Substitutions in a minibinder against Desulfovibrio CheA

The target is chemotaxis protein CheA from Desulfovibrio, and the sequence given may be a single domain of it.

Target sequence: MQGNDEVRSLFEEESRERLAAIERGLLDLEKHGADADQAMIHGIFREAHSVKAGANLLGLKSIESLAHKLENVLEMIRRGELTPTGRIVSILLEGLDALQDLLEDLDGSESRDISRPLERLARVESLRR

Starting binder sequence: SEELERVRKEVERGAENPDGFPPRIGMAFLRVLLEAETSEDNKALIRALLGMAENIEKIQAAQ

Predicted starting complex, target first:
Amino acid sequence: MQGNDEVRSLFEEESRERLAAIERGLLDLEKHGADADQAMIHGIFREAHSVKAGANLLGLKSIESLAHKLENVLEMIRRGELTPTGRIVSILLEGLDALQDLLEDLDGSESRDISRPLERLARVESLRR
Amino acid sequence: SEELERVRKEVERGAENPDGFPPRIGMAFLRVLLEAETSEDNKALIRALLGMAENIEKIQAAQ
């Protein structure tokens, strides 16, 4: 019981830091567009993957699903399959805001309605063509 | 257990691609599982996974 609370607390603290780093990176992507630094893009992809992996370990499916969608879109950008336009960055930031809300109440996260940010990210993901 | 299977998969993925694996969370989770585990075979697996997670952390720190 106490050990699970400690792991959840560690996850919350670490993930909050990772989301802050992703936010800073997304704002940089918006500024540079197609000229964005590839090392920076890889870094924010890595941060999103880490949040997803931690959520998976803890069985936090809503956080995992949302982080997974963010990760997929970031991978498209990393592979050069998607240009990070202002619209794309705005959708990513909306997803990030939803993740931050979920982290504020882990116990309630599985019952929160996250269908809108998931749909918007899925729509971006479908642009892979 | 379902929890052990999940962490095993995450550690194995991290061993192949250390980027993005969360080693502090992974190790903390494994320690909780070890404390609760009664099967000696499962305890041995958890200890091996802890060693793998520690190695991933070292690889990440060298970057």

All structures and outcomes here come from computational prediction, and none has been confirmed by experiment.

Trial 1 makes G26A in the binder's second helix, and predicted binding is improved. Glycine only grazes target L57, and alanine does the same. Elsewhere, binder G20 loses its backbone-to-backbone hydrogen bond with target S50, and binder F29 loses contact with target L58. The contacts therefore do not explain the gain, though alanine favors a helix more than glycine does and may steady this segment. G26A is carried forward.

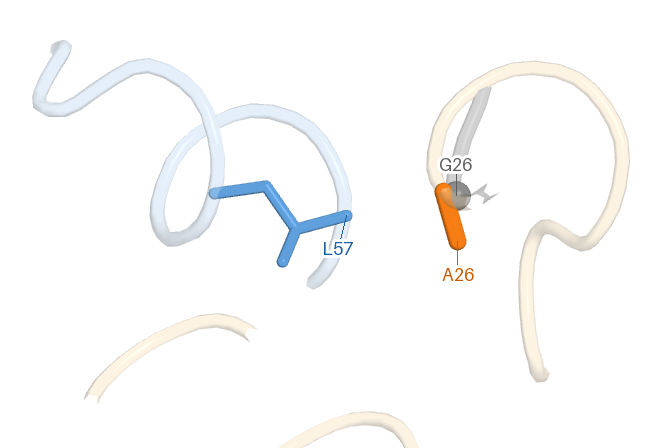
G26A is shown beside target L57, with the old side chain in gray, the new one in orange and target residues in blue. Each close-up shows one of several predicted models, with close polar atoms joined by dashes; a bond that most other predictions lack is treated as absent in the text.

Trial 2 makes E16A in the binder's first helix. Predicted binding is unchanged. Neither glutamate nor alanine keeps a steady contact with the target, so removing the charge apparently costs the interface nothing. The best design so far retains E16.

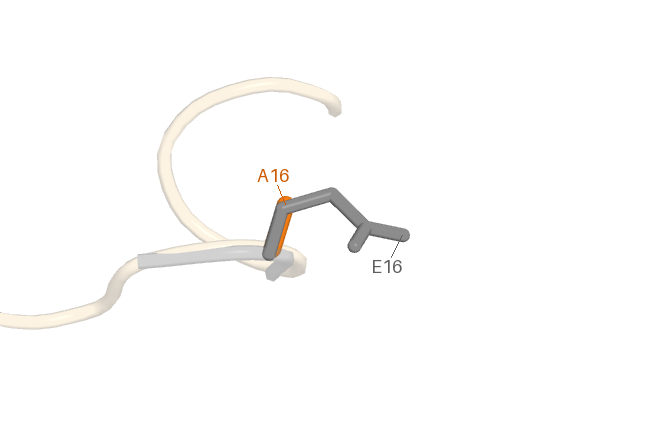
E16A is shown, with no target residue near enough to draw.

Trial 3 puts I25R into the second helix, and predicted binding is greatly reduced. Isoleucine rests against target L10, F11 and E14, whereas the arginine variant cannot be placed on the target with confidence. Although arginine could in principle pair with target E14, the likely problem is a long, charged side chain where a compact hydrophobic one meets leucine and phenylalanine. I25 stays.

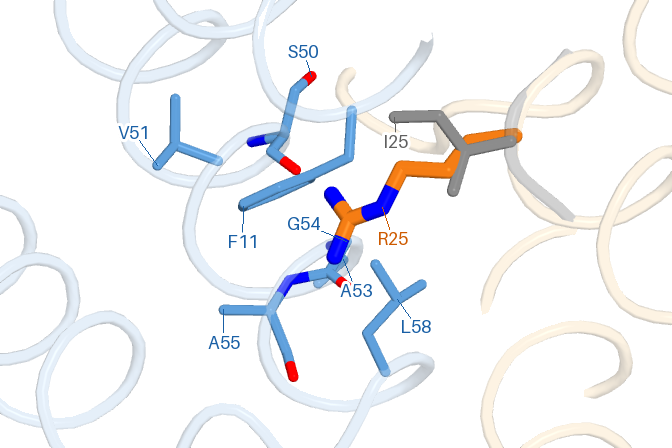
I25R is shown with the variant laid onto the earlier design's pose, among target F11, S50, V51, A53, G54, A55 and L58.

Trial 4 makes E3K near the start of the first helix, leaving predicted binding unchanged. The substitution reverses a charge, but neither side chain engages the target consistently. Charge at this position seems to matter little, and the substitution is not kept.

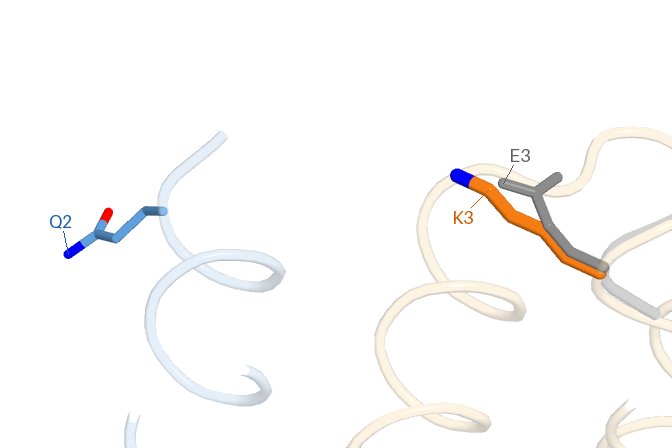
E3K is shown with target Q2.

Trial 5 tests R6V in the first helix. Predicted binding is essentially unchanged. Arginine hydrogen bonds to the backbone of target N56 and L57, at the end of a target helix. Valine cannot make those bonds with its side chain and instead lies against the same residues, while binder F29 regains target L58. The new packing may offset the lost polar contacts, but with no net gain, R6 remains.

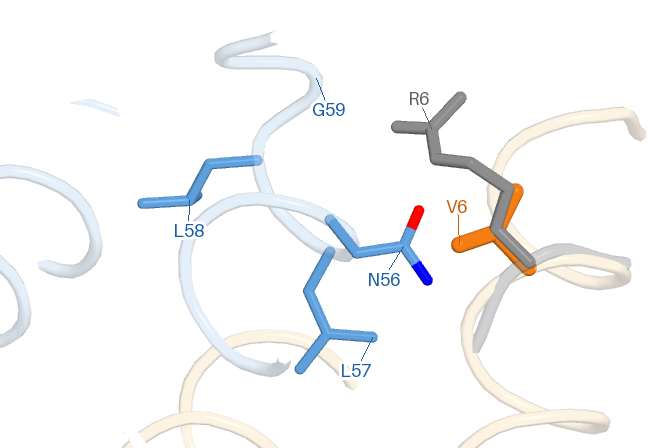
R6V is shown with target N56, L57, L58 and G59.

Trial 6 makes A26R in the second helix, and predicted binding is sharply reduced. Alanine lightly brushes target L57. With arginine, the prediction gives no reliable bound arrangement, so there are no new contacts to interpret. Taken with trial 1, this suggests that the position has room for a methyl group but cannot accommodate a long, charged side chain beside the target's leucine. A26 is retained.

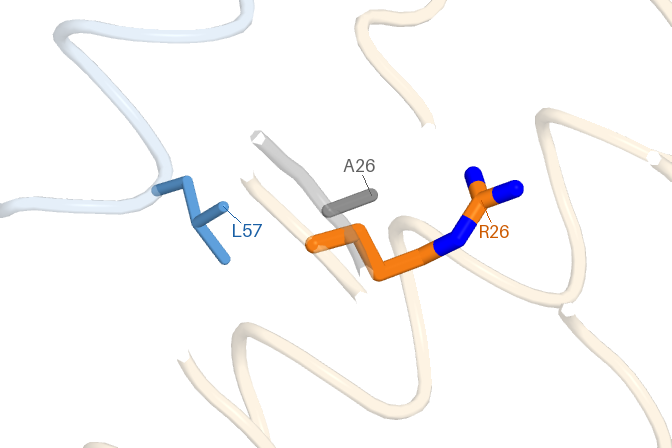
A26R is shown beside target L57.

Trial 7 introduces A28F, also in the second helix, with predicted binding unchanged. Alanine only skims target V7 and L10. The phenylalanine ring settles against both and extends to target G3 and E6, and binder F29 again reaches target L58. There is evidently space for a ring here, but a wider contact surface does not by itself make a better design. The best design so far keeps A28.

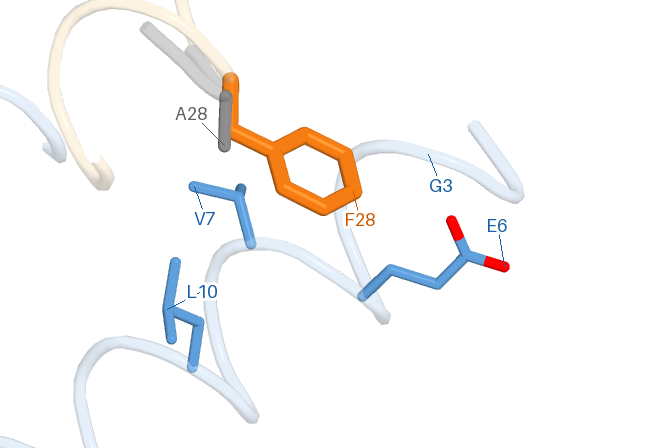
A28F is shown with target G3, E6, V7 and L10.

Trial 8 makes V7L in the binder's first helix. Predicted binding is reduced. Both valine and leucine lean on target L57, so the contacts alone do not account for the loss. One possibility is that the shorter valine already fills the available space and leucine fits less comfortably, even though both are hydrophobic. The binder keeps its valine.

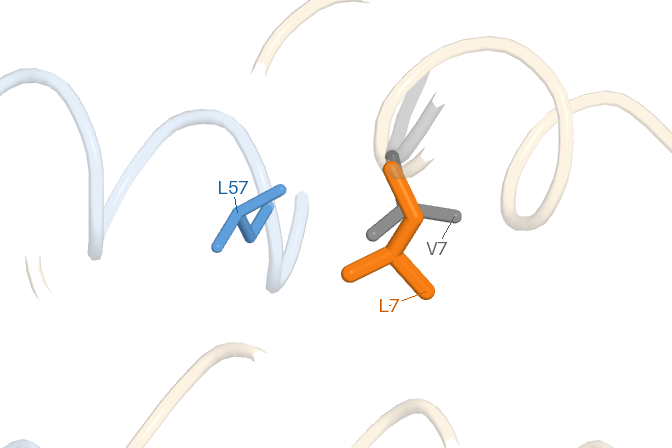
Binder V7L is shown beside target L57.

Trial 9 makes K58A in the binder's third helix, and predicted binding is improved. Neither lysine nor alanine has a stable contact with the target. Elsewhere, binder F29 recovers its packing against target L58, but that also happens in trials 5 and 7 without benefit, so it is a weak explanation. An indirect effect on the binder's helix or overall charge is possible. K58A joins G26A in the best design so far.

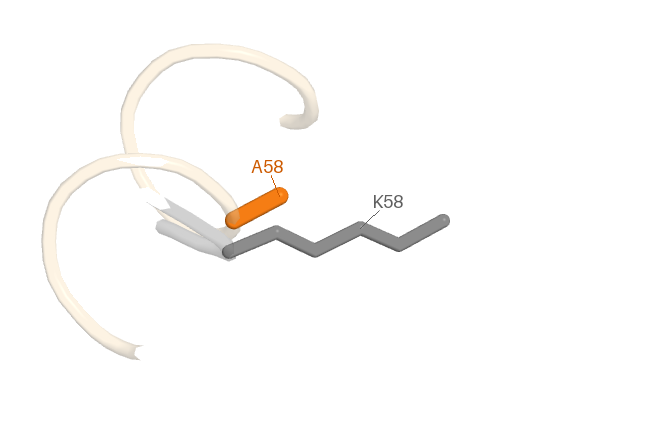
Binder K58A is shown, with no target residue within drawing range.

Trial 10 places P23T at the start of the second helix. Predicted binding is greatly reduced. Neither residue contacts the target steadily, yet the interface rearranges. Binder E10 loses its packing on target A53 and its hydrogen bond to target N56, and binder D19 no longer lies against target R46. New contacts, from binder D19 to target S50 and from binder F21 to target F11 and E14, do not compensate. The rigid proline probably sets the shape of the junction between loop and helix, positioning other residues for the target. P23 stays.

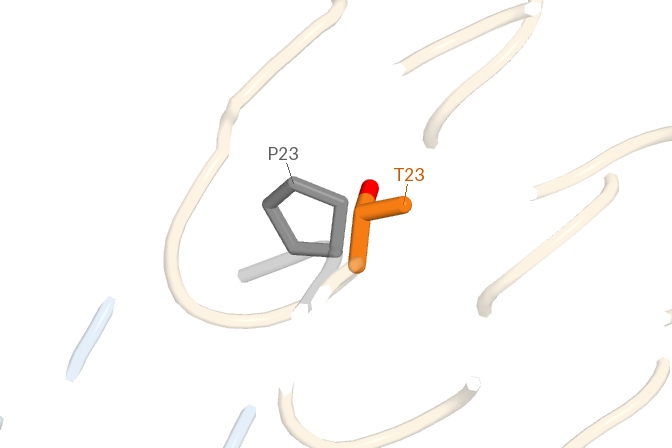
P23T is shown, with no target residue close enough to appear.

Trial 11 makes E16A, this time in the design carrying G26A + K58A, and predicted binding is unchanged. As in trial 2, both side chains stay out of regular contact with the target. The agreement across the two backgrounds suggests that this glutamate contributes little to the interface. The substitution is not adopted.

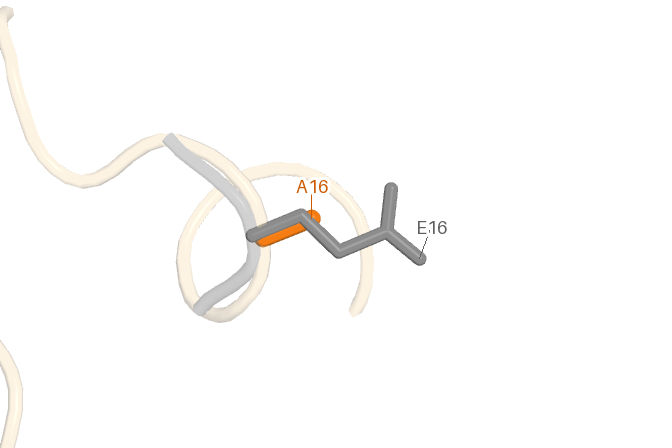
E16A is shown, again with no target residue near enough to draw.

Trial 12 makes S39D in the loop after the binder's second helix. This leaves predicted binding unchanged. Serine has no lasting contact with the target and aspartate gains none, so the added negative charge appears to have no partner to attract or repel. S39 is retained.

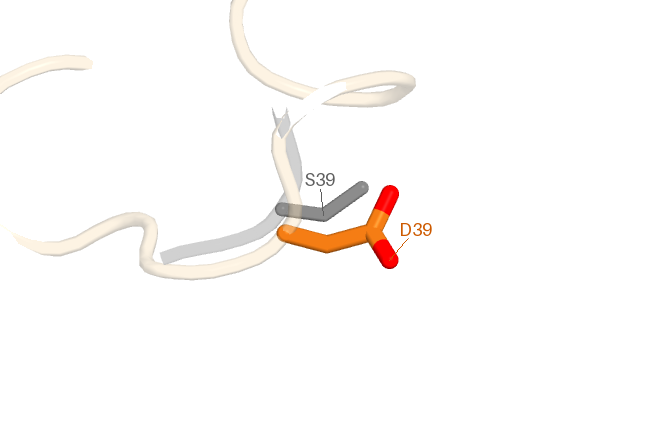
S39D is shown, with no target residue in range.

Trial 13 tests R6I in the first helix, and predicted binding is reduced. In the best design so far, arginine hydrogen bonds to the backbone of target N56 and L57 and also lies along N56. Isoleucine keeps only packing against these residues, while binder R24 gains contact with target E14 and binder V32 with target M1. Losing the hydrogen bonds cannot be the whole reason, because valine loses them without penalty in trial 5. Isoleucine's extra bulk or the different background may matter, but the contacts do not settle it. R6 stays.

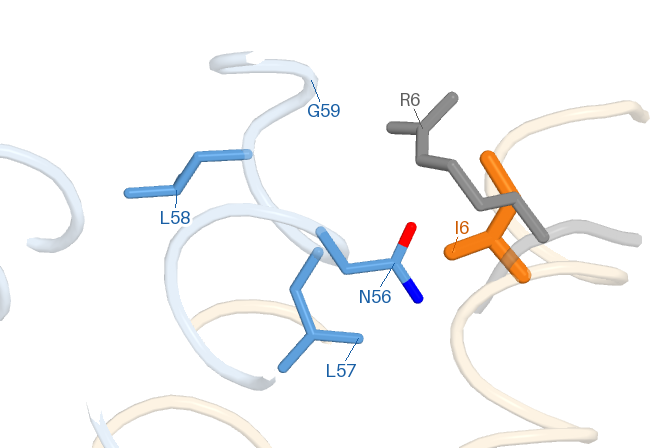
R6I is shown with target N56, L57, L58 and G59.

Trial 14 makes D19E in the loop between the first two helices. Predicted binding is unchanged. Aspartate hydrogen bonds to target H42 and rests against target R46, forming a salt bridge with it. Glutamate preserves all of this and adds packing on H42. The site seems to accept either length of side chain as long as a carboxylate is present. With nothing gained, D19 remains.

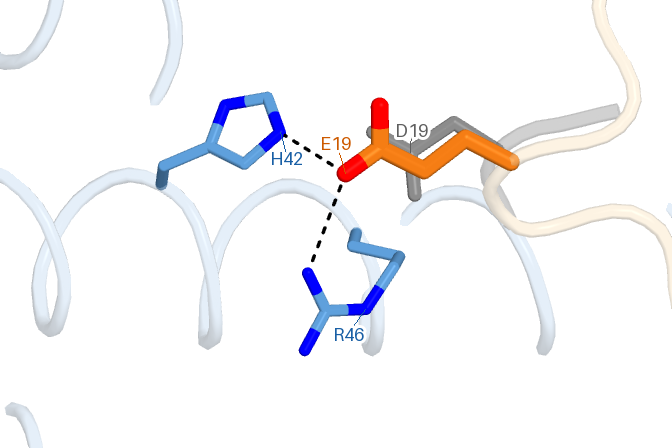
D19E is shown with target H42 and R46.

Trial 15 makes D19Y at the same loop position, and predicted binding is strongly reduced. Tyrosine still lies against target R46, but the salt bridge and the hydrogen bond to target H42 are gone. Binder G20 regains its backbone-to-backbone bond with target S50, while binder F29 slips off target L58. Together with the tolerated glutamate, this points to the acidic group as the useful feature, which a bulky neutral ring cannot replace. The aspartate is kept.

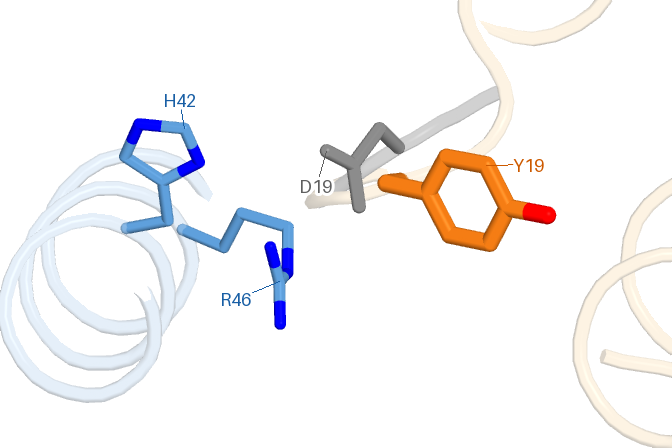
D19Y is shown with target H42 and R46.

Trial 16 puts F29I into the second helix, and predicted binding is unchanged. Phenylalanine spans target V7, L57 and L58, whereas the smaller isoleucine reaches only V7. Meanwhile binder A26 comes to rest on target L57 and binder R6 on target G59. These adjustments may make up for the missing ring, which suggests some latitude in the size of this hydrophobic residue. The best design so far keeps F29.

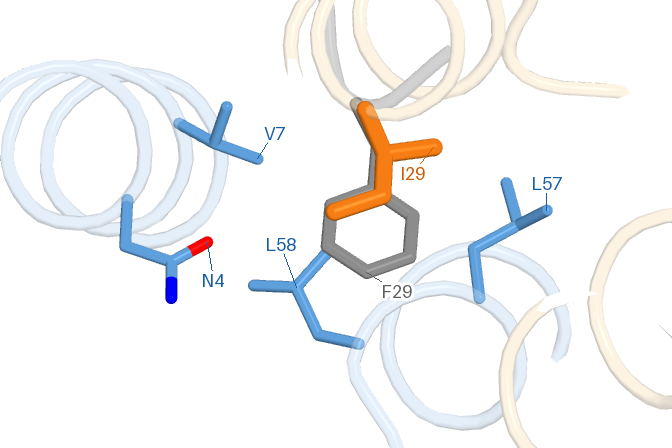
F29I is shown with target N4, V7, L57 and L58.

Trial 17 makes G20W in the loop between the first two helices. Predicted binding is greatly reduced. Glycine hydrogen bonds through its backbone to target S50. Tryptophan keeps that bond and adds packing against target F45, R46 and H49, but the neighboring binder D19 loses both its packing and its salt bridge with R46. The large ring probably displaces a more valuable interaction, and the loop may also need a backbone shape that glycine adopts easily. G20 stays.

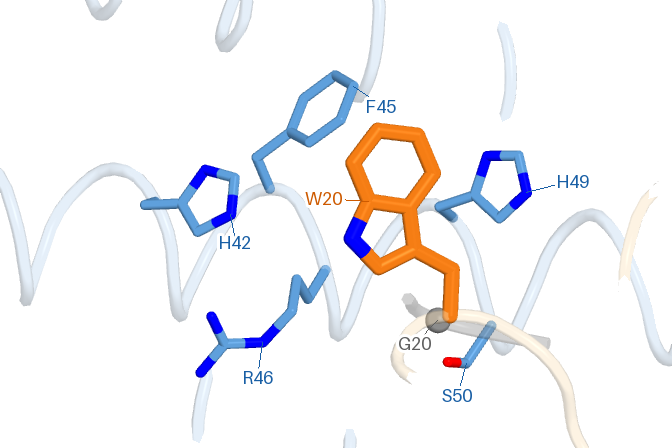
G20W is shown with target H42, F45, R46, H49 and S50.

Trial 18 makes E10I in the first helix, and predicted binding is sharply reduced. Glutamate lies against target A53 and L57 while hydrogen bonding to target N56. Isoleucine touches N56 and L57 but loses the hydrogen bond and the contact with A53. Added packing of binder D19 on target H42 and binder R24 on target E14 does not rescue it. Glutamate likely suits this spot because its carbon chain meets nonpolar surface while its tip reaches a polar partner. E10 is retained.

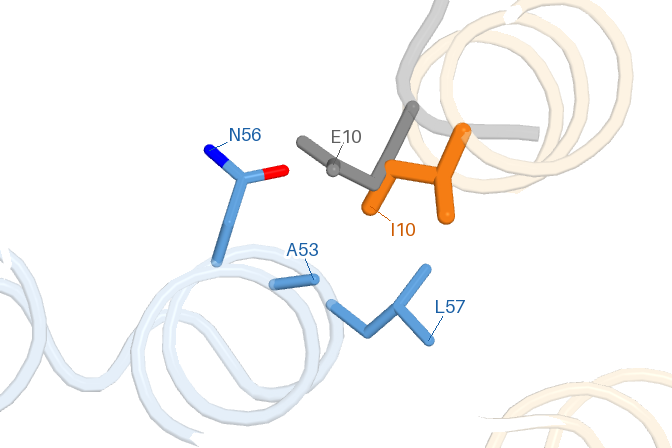
E10I is shown with target A53, N56 and L57.

The best design overall carries G26A + K58A. Its predicted binding is improved over the starting design, and its interface is predicted with confidence.

Final binder sequence: SEELERVRKEVERGAENPDGFPPRIAMAFLRVLLEAETSEDNKALIRALLGMAENIEAIQAAQ

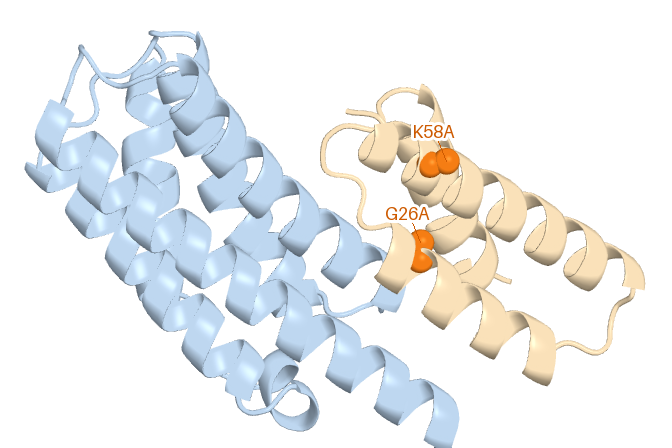
The whole final complex is shown with the target in pale blue, the binder in pale orange and the side chains that differ from the start as orange spheres.

Against this target, the predictions favor hydrophobic side chains of suitable size on the surface formed by target V7, L10, F11, L57 and L58. Binder I25 covers target L10, F11 and E14. Binder F29 spans target V7, L57 and L58, although isoleucine serves about as well. Next to target L57, valine is preferred to leucine at binder position 7, and alanine to glycine at position 26. Binder P22, A28 and V32 add packing on target A53, V7 and G3, respectively.

Around that surface, the predictions favor specific polar partners: aspartate or glutamate at binder position 19 for target H42 and R46, and glutamate at position 10 for target N56. Binder R6 bonds to the backbone of target N56 and L57, with valine tolerated in its place and isoleucine disfavored. Binder R24 forms a salt bridge with target E14 in the final model, though no trial tests its value. Binder G20 and P23 are best preserved, probably for the shape they give the loop, and alanine is favored over lysine at binder position 58 for reasons the contacts leave open.

The predictions disfavor arginine at binder positions 25 and 26, a bulky ring at 19 or 20, and a hydrophobic replacement such as isoleucine at 10. Extra packing brings no predicted benefit at position 28, and it is a poor trade where it costs the salt bridge to target R46 or the hydrogen bond from binder E10 to target N56.